The starting design is an antibody Fv set against a TrbM/KikA/MpfK family conjugal transfer protein from Paraburkholderia, with both chains touching the target. All structures here are modeled, so read every effect on binding as a prediction rather than a measurement.

Target sequence: MKKVIATLVIAASGFVIDTSAHASDACETIICLAGLLQGSGGGSECDSAVAEYFDIVPTRHGHPDLSAMPKQRLAFLNQCSSDVGTWKTDINNAYGQTY

Starting design: VH: QVQLKESGPGLVAPSQSLSITCTVSGFSLTKRSVNWVRQPPEKGLEWLGMIFRDGDADYNSALKSRLSITKDNSKSQVFLKMNSLQTDDTARYYCAMRKTGGELGYWGQGTLVTVSA VL: NIMMTQSPSSLAVSAGEKVTMSCKSSQSLLDEGSKKNYLAWYQQKPGQSPKLLIYWASDRDSGVPDRFTGSGSGTDFTLTINSVQTEDLAVYYCHQYLESPTFGGGTKLEIK

Computed backbone of the complex, before any changes:
């Protein structure tokens, strides 16, 4: 583990996530995208976490692979070990093929 | 702090190739994509293509046959190559990165490339 | 490709006036799953790089003054500047990112 463990407090969806360094991007992404899906942005602190999700774009023959993309994005969200209810699937159903 | 800076040749003769380097700092190219956009003098913006974090690229279909986008993750550099230059390829060439979704929130200053006989 | 059409191509106003400019897409930019419109607005001042103003059709980027408002949905979008300032002299571009990115031709705003 090369990064400092950070405690992240995010109030956009009304819950608190305590994350480890290797899982912090995915948990932060879930909080930020849940806020975006409900019509409230997370501000600039969400920019990097949201961009990492949308930058998961597998390709096939030089084009985005729309069948693989939601699978790989869900695998990324599943790196968050916190109990986030249905948000992983809600986010991935809404954004999983958007790039 | 995300930063992008383009470096290019300035003046290029017709029929030659263009090579531009975008140097990125503040994030890893193993996690983020980079876009290329050009702007002819006194005209609008034209998307050229992008390179994904896995190193594959997508291109503007009208220009695809002349374009190649590659990168070196360890040097934080993205490379644009365009073949068979003509005078109407004269433009300011930008590299840009998404802020959150597909919107381009971070732009380099651009580098002017003039194609002249 | 989704075509983006901006109007007017140019306009001139006095400081303090309200300005409205249009961006129309050849296909809907509304994603039914996310309920988001995949449209952004950029400001480009003379000699500068484009600057993001608005994304998701109506969300202001951080640091963008409240006088800039994006609205619309589907195929019809509007950028409004309530009480134009002299520093707002620029060309304004719309941009769709639902698929292969395309930009509008721009609206040039001049201040008298």

Numbering is sequential along each chain. H: and L: mark the antibody's heavy and light chains, and unprefixed residues belong to the target.

H:Arg32, H:Ser33 and H:Arg98 converge on Asp55, while H:Lys31 and H:Lys99 form salt bridges with Asp25 and Asp47. CDR-H2 lies along the loop from Ile56 to Thr59. The light chain covers Leu36, Phe54, Tyr95 and Thr98. This design is the first baseline.

Round 1 pairs H:Ala57→Leu in CDR-H2 with H:Arg98→Lys in CDR-H3, and is expected to hurt. H:Ala57 only grazes Gly62, whereas H:Arg98 lies against Asp55 in a salt bridge. The variant has no reliable pose, so its contacts are unknown and neither mutation can be singled out.

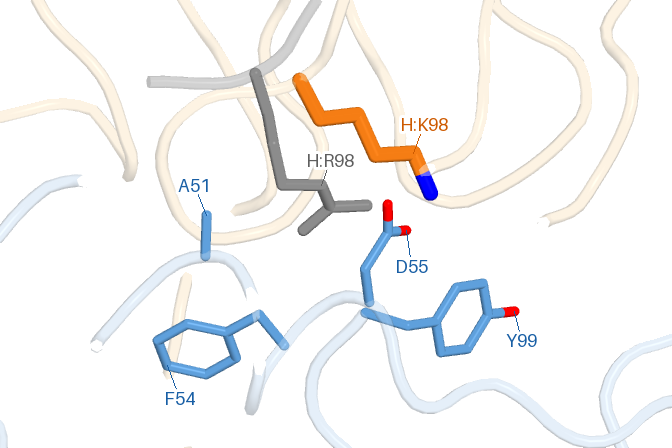
H:Arg98→Lys near Phe54, Asp55 and Tyr99, with the old side chain gray, the new one orange and target residues blue. Here and below, any dashes link polar atoms that lie close in one sampled model; the text goes by what most predictions agree on, which may be fewer bonds.

In round 2, H:Thr100→Asn in CDR-H3 and L:Tyr97→Arg in CDR-L3 are predicted to be strongly beneficial. Position 100 trades packing on Asp47 and Val50 for a hydrogen bond to Asp47. Where the tyrosine hardly reached Tyr99, L:Arg97 hydrogen-bonds to its backbone, and H:Arg98 now packs on that residue too. The new polar contacts may outweigh a lost bond from L:Tyr38 to Thr98, though the credit cannot be divided. This becomes the baseline.

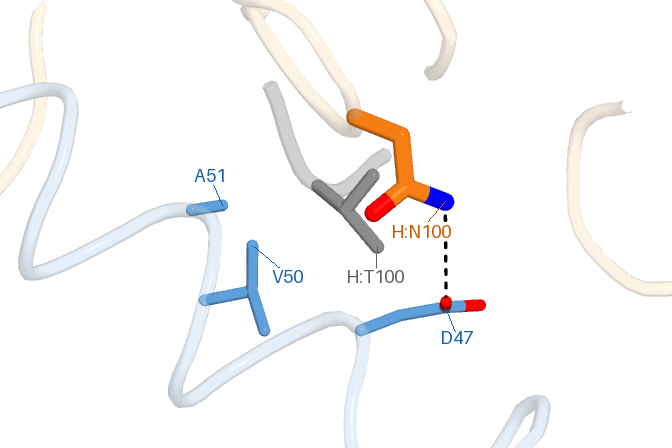
H:Thr100→Asn beside Asp47, Val50 and Ala51.

Round 3 makes H:Phe52→Leu and H:Asp56→Asn, both in CDR-H2, and is far inferior by the score. In the baseline, the phenylalanine rests on Val57 and Thr59, and the aspartate hydrogen-bonds to Thr59 and the Gly62 backbone. No dependable pose emerges. Losing the flat ring, the charged acceptor or both may loosen the hold on this loop.

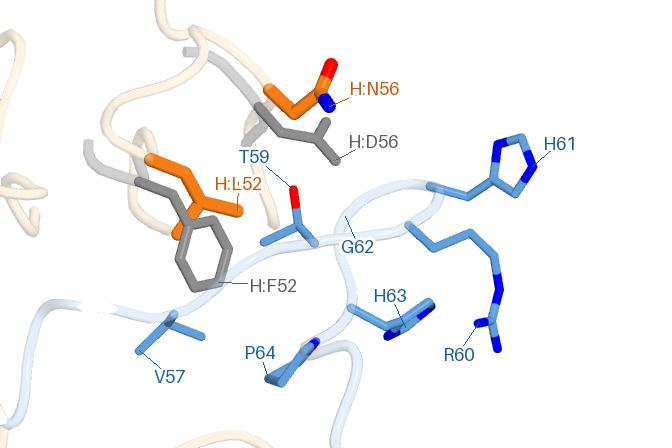
H:Phe52→Leu and H:Asp56→Asn laid onto the earlier pose, near Val57, Thr59 and Gly62.

H:Gly101→Phe in CDR-H3, round 4, is expected to hurt badly. The glycine scarcely meets Tyr99, while the new ring packs on Leu36, Val50 and Phe54. However, L:Trp56 loses Phe54, L:Ser34 loses Thr98, and L:Ser62 loses its hydrogen bond to Asp47. The ring apparently gains its contacts by displacing the light chain.

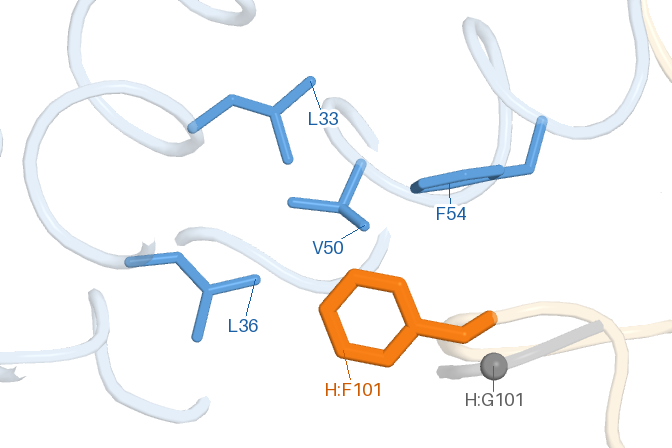
H:Gly101→Phe among Leu33, Leu36, Val50 and Phe54.

Round 5 combines H:Asp54→Tyr in CDR-H2 with L:Ser62→Tyr in CDR-L2, and is predicted to be highly deleterious. The original side chains hydrogen-bond to Thr59 and Asp47, respectively. H:Tyr54 merely brushes Ile56 and Gln72, and L:Tyr62 packs on Gly43. H:Tyr106 picks up a bond to Asp47, but neighboring CDR-H2 contacts with Ile56 and Gly62 disappear. Bulky rings seem poor substitutes for these short polar groups, at least together.

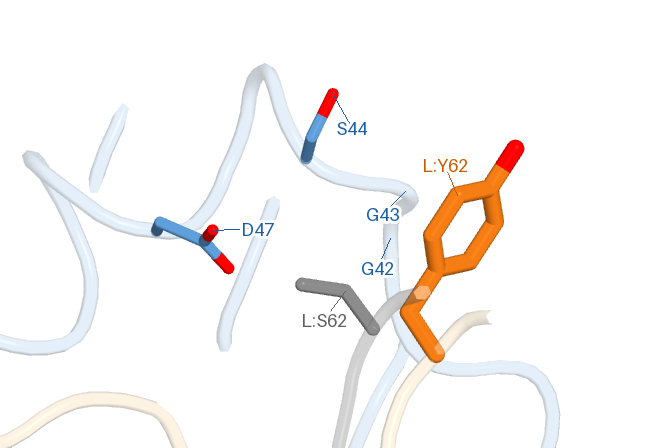
L:Ser62→Tyr near Gly43, Ser44 and Asp47.

Round 6 tries H:Arg98→Lys alone, and it is far inferior by the score. The arginine bridges to Asp55 and packs on Tyr99; with lysine, the complex cannot be placed confidently. Charge alone therefore seems insufficient. Arginine's flat guanidinium group can share several hydrogen bonds and lie against a ring, which lysine's amine does less well.

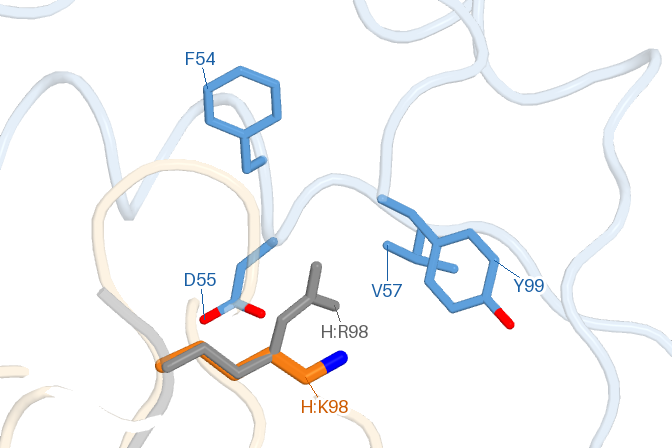
H:Arg98→Lys laid onto the earlier pose, beside Phe54, Asp55, Val57 and Tyr99.

With L:Arg97→Leu, round 7 is expected to hurt severely. Leucine cannot hydrogen-bond to the Tyr99 backbone and, like the original tyrosine, makes only glancing contact. H:Arg98 also loses Tyr99, and L:Ser62 loses its bond to Asp47. This suggests that a long hydrogen-bond donor here helps seat the wider interface.

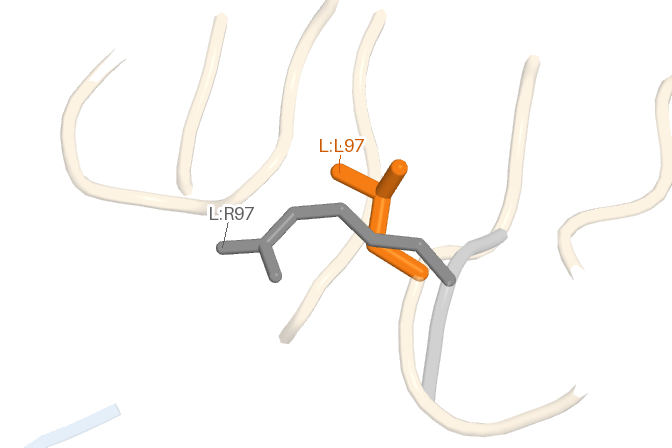
L:Arg97→Leu with the old binder laid onto the new pose, and no target residue close enough to draw.

The mutations of round 8, H:Arg53→Trp in CDR-H2 and H:Arg98→His, are predicted to be strongly deleterious. The baseline has H:Arg53 packed on Ile56 and H:Arg98 engaging Asp55 and Tyr99, but the variant yields no trustworthy pose. Histidine is shorter than arginine and mostly uncharged, so it may fail as lysine did. The tryptophan's share is unknown.

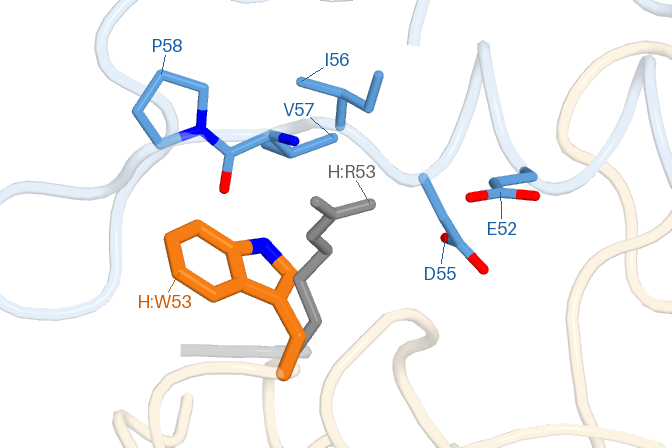
H:Arg53→Trp laid onto the earlier pose, near Glu52, Asp55 and Ile56.

Round 9 introduces H:Asn100→Tyr, which is superior by the score. The hydrogen bond to Asp47 gives way to packing on Val50, even as H:Arg98 comes near the like-charged Arg73. A broad ring probably covers this nonpolar helix surface better than asparagine or threonine can. The variant is the new baseline.

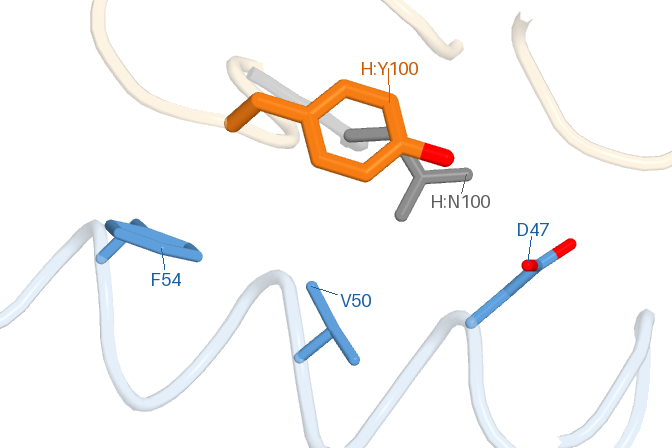
H:Asn100→Tyr beside Asp47, Val50 and Phe54.

In round 10, L:Lys36→Pro in CDR-L1 and the framework mutation L:Tyr55→Phe are expected to hurt. The lysine packs on Thr98, whereas proline keeps no stable contact. Either ring at position 55 only skims the target's Leu36. L:Tyr38 also loses a hydrogen bond to the Tyr99 backbone, so proline may be reshaping CDR-L1, although it is not tested alone.

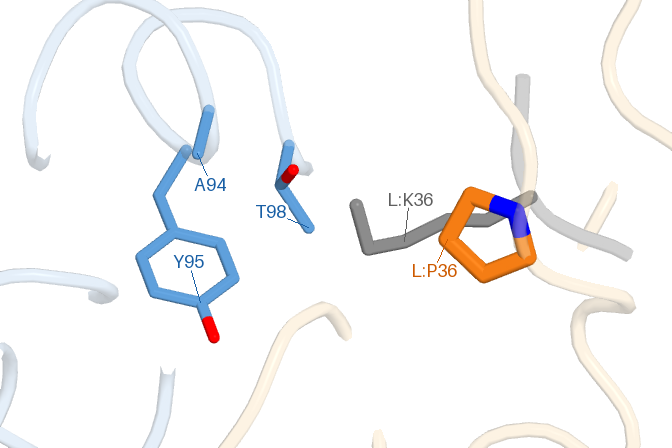
L:Lys36→Pro near Ala94, Tyr95 and Thr98.

Round 11, H:Tyr106→Leu in CDR-H3 with L:Gly33→Met in CDR-L1, is predicted to be beneficial. The leucine gives up a hydrogen bond to the Asp47 backbone and has no lasting target contact. The methionine packs on Gln97, which glycine hardly touched, and H:Arg98 is no longer close to Arg73. Added packing or eased repulsion could explain the gain. Both mutations pass into the baseline.

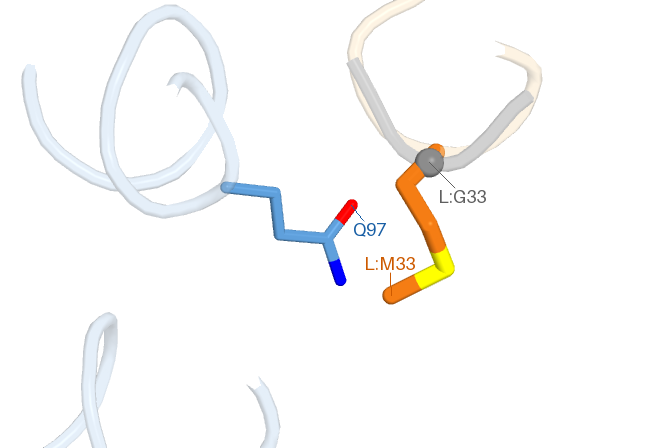
L:Gly33→Met beside Gln97.

H:Asp54→Asn and the CDR-L1 mutation L:Asp31→Leu make round 12 far inferior by the score. Asparagine fails to keep the aspartate's hydrogen bond and packing with Thr59, while position 31 stays at the fringe near Gln97. Bonds from H:Asp56 to Gly62 and from L:Lys36 to Ala94 also vanish. Together with round 5, this hints that Thr59 prefers a carboxylate partner, though neither round isolates it.

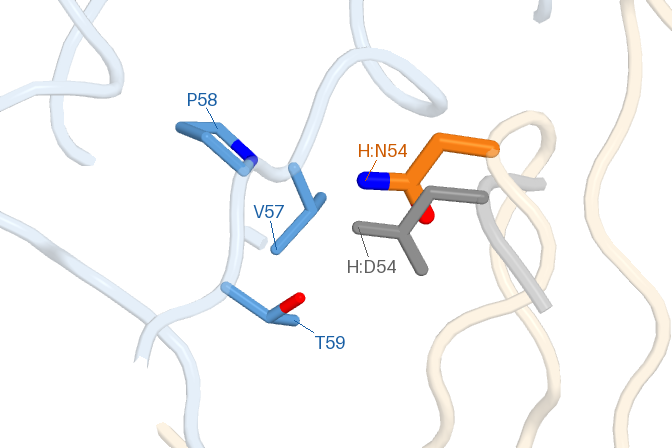
H:Asp54→Asn near Val57, Pro58 and Thr59.

Round 13 brings H:Lys31→Glu in CDR-H1 and L:Trp56→Glu in CDR-L2, and is expected to hurt greatly. The salt bridge with Asp25 is replaced by a negative charge near Glu52. Tryptophan's packing on Phe54, Tyr95 and Thr98 dwindles to faint contact with Leu36 and Tyr95. Charge repulsion and an uncovered aromatic patch are both plausible causes.

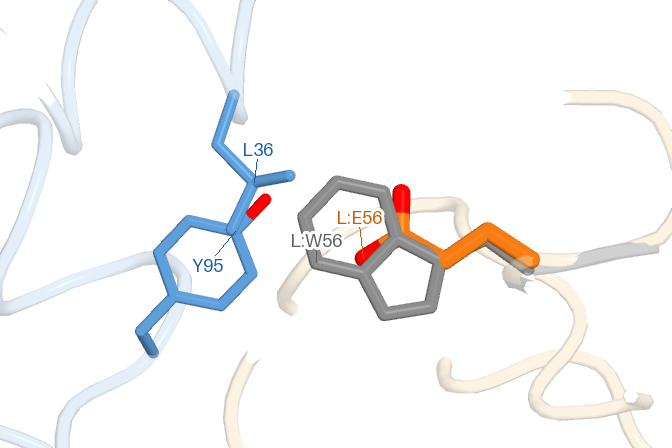
L:Trp56→Glu near Leu36 and Tyr95, with the old binder laid onto the new pose.

H:Ala57→Pro, in round 14, is predicted to be neutral. Both residues just graze Gly62, so little appears to be at stake. The baseline stands.

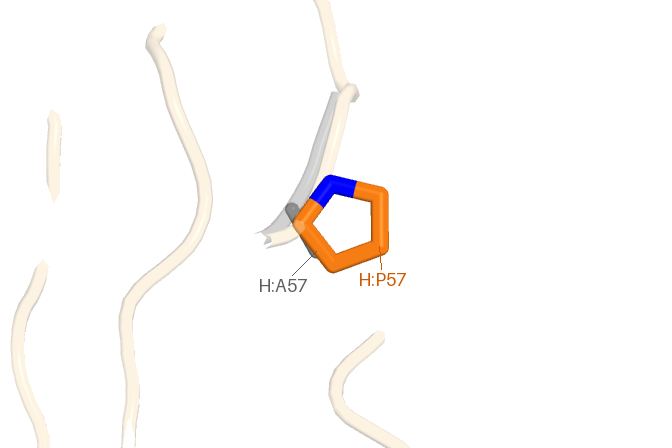
H:Ala57→Pro, with no target residue close enough to draw.

Round 15 joins H:Phe52→Tyr to L:Tyr38→Phe in CDR-L1, and is about level by the score. H:Tyr52 keeps Val57 and Thr59, adds Pro64 and hydrogen-bonds to Tyr99. L:Phe38 still packs on Thr98 but lacks the hydroxyl that bound the Tyr99 backbone, and H:Arg98 loses contacts with Phe54 and Tyr99. Gains and losses may cancel, and the baseline is retained.

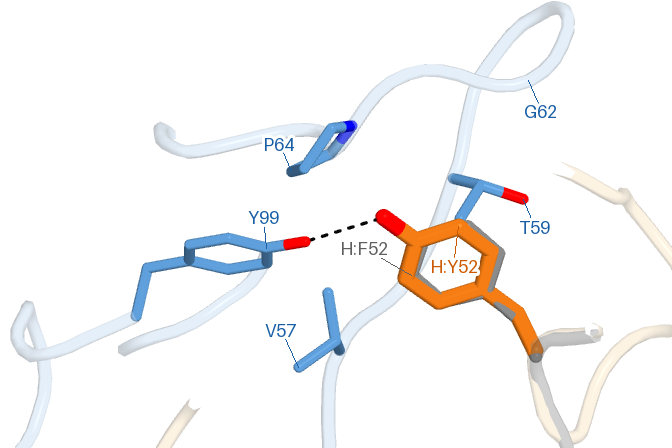
H:Phe52→Tyr among Val57, Thr59, Pro64 and Tyr99.

The best design is that of round 11, carrying H:Thr100→Tyr, H:Tyr106→Leu, L:Gly33→Met and L:Tyr97→Arg. It is far superior to the start by the score, and its interface is modeled with confidence.

Final design: VH: QVQLKESGPGLVAPSQSLSITCTVSGFSLTKRSVNWVRQPPEKGLEWLGMIFRDGDADYNSALKSRLSITKDNSKSQVFLKMNSLQTDDTARYYCAMRKYGGELGLWGQGTLVTVSA VL: NIMMTQSPSSLAVSAGEKVTMSCKSSQSLLDEMSKKNYLAWYQQKPGQSPKLLIYWASDRDSGVPDRFTGSGSGTDFTLTINSVQTEDLAVYYCHQRLESPTFGGGTKLEIK

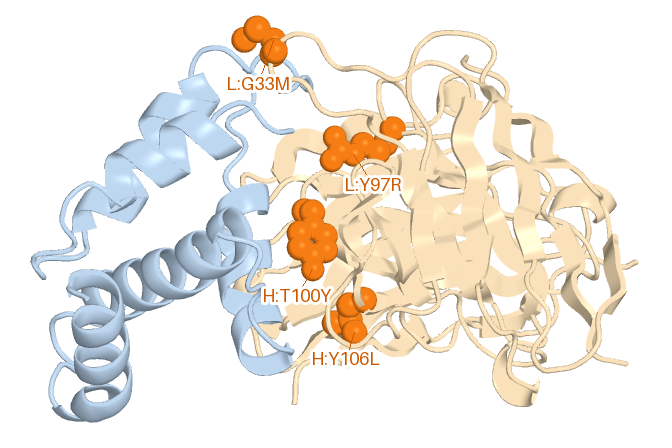
The final complex, with the target pale blue, the binder pale orange and side chains that differ from the start as orange spheres.

For this target, the predictions favor positive side chains facing the acidic helical surface: arginine specifically at H:98, alongside H:Arg32 at Asp55, with H:Lys31 and H:Lys99 meeting Asp25 and Asp47. They favor a long donor, L:Arg97, for the Tyr99 backbone, and a ring, H:Tyr100, over Leu36 and Val50.

Evidence from paired mutations is less certain. It supports an aromatic residue at H:52 and aspartates at H:54 and H:56 around Thr59, tryptophan at L:56 over Phe54 and Tyr95, and serine at L:62 for Asp47. It also supports lysine at L:36 and methionine at L:33 along the target's final loop.

The predictions disfavor bulk at H:101, negative charge near Glu52, and seemingly conservative swaps that sacrifice a key polar contact. New packing tends to be favored only when the surrounding interface stays in place.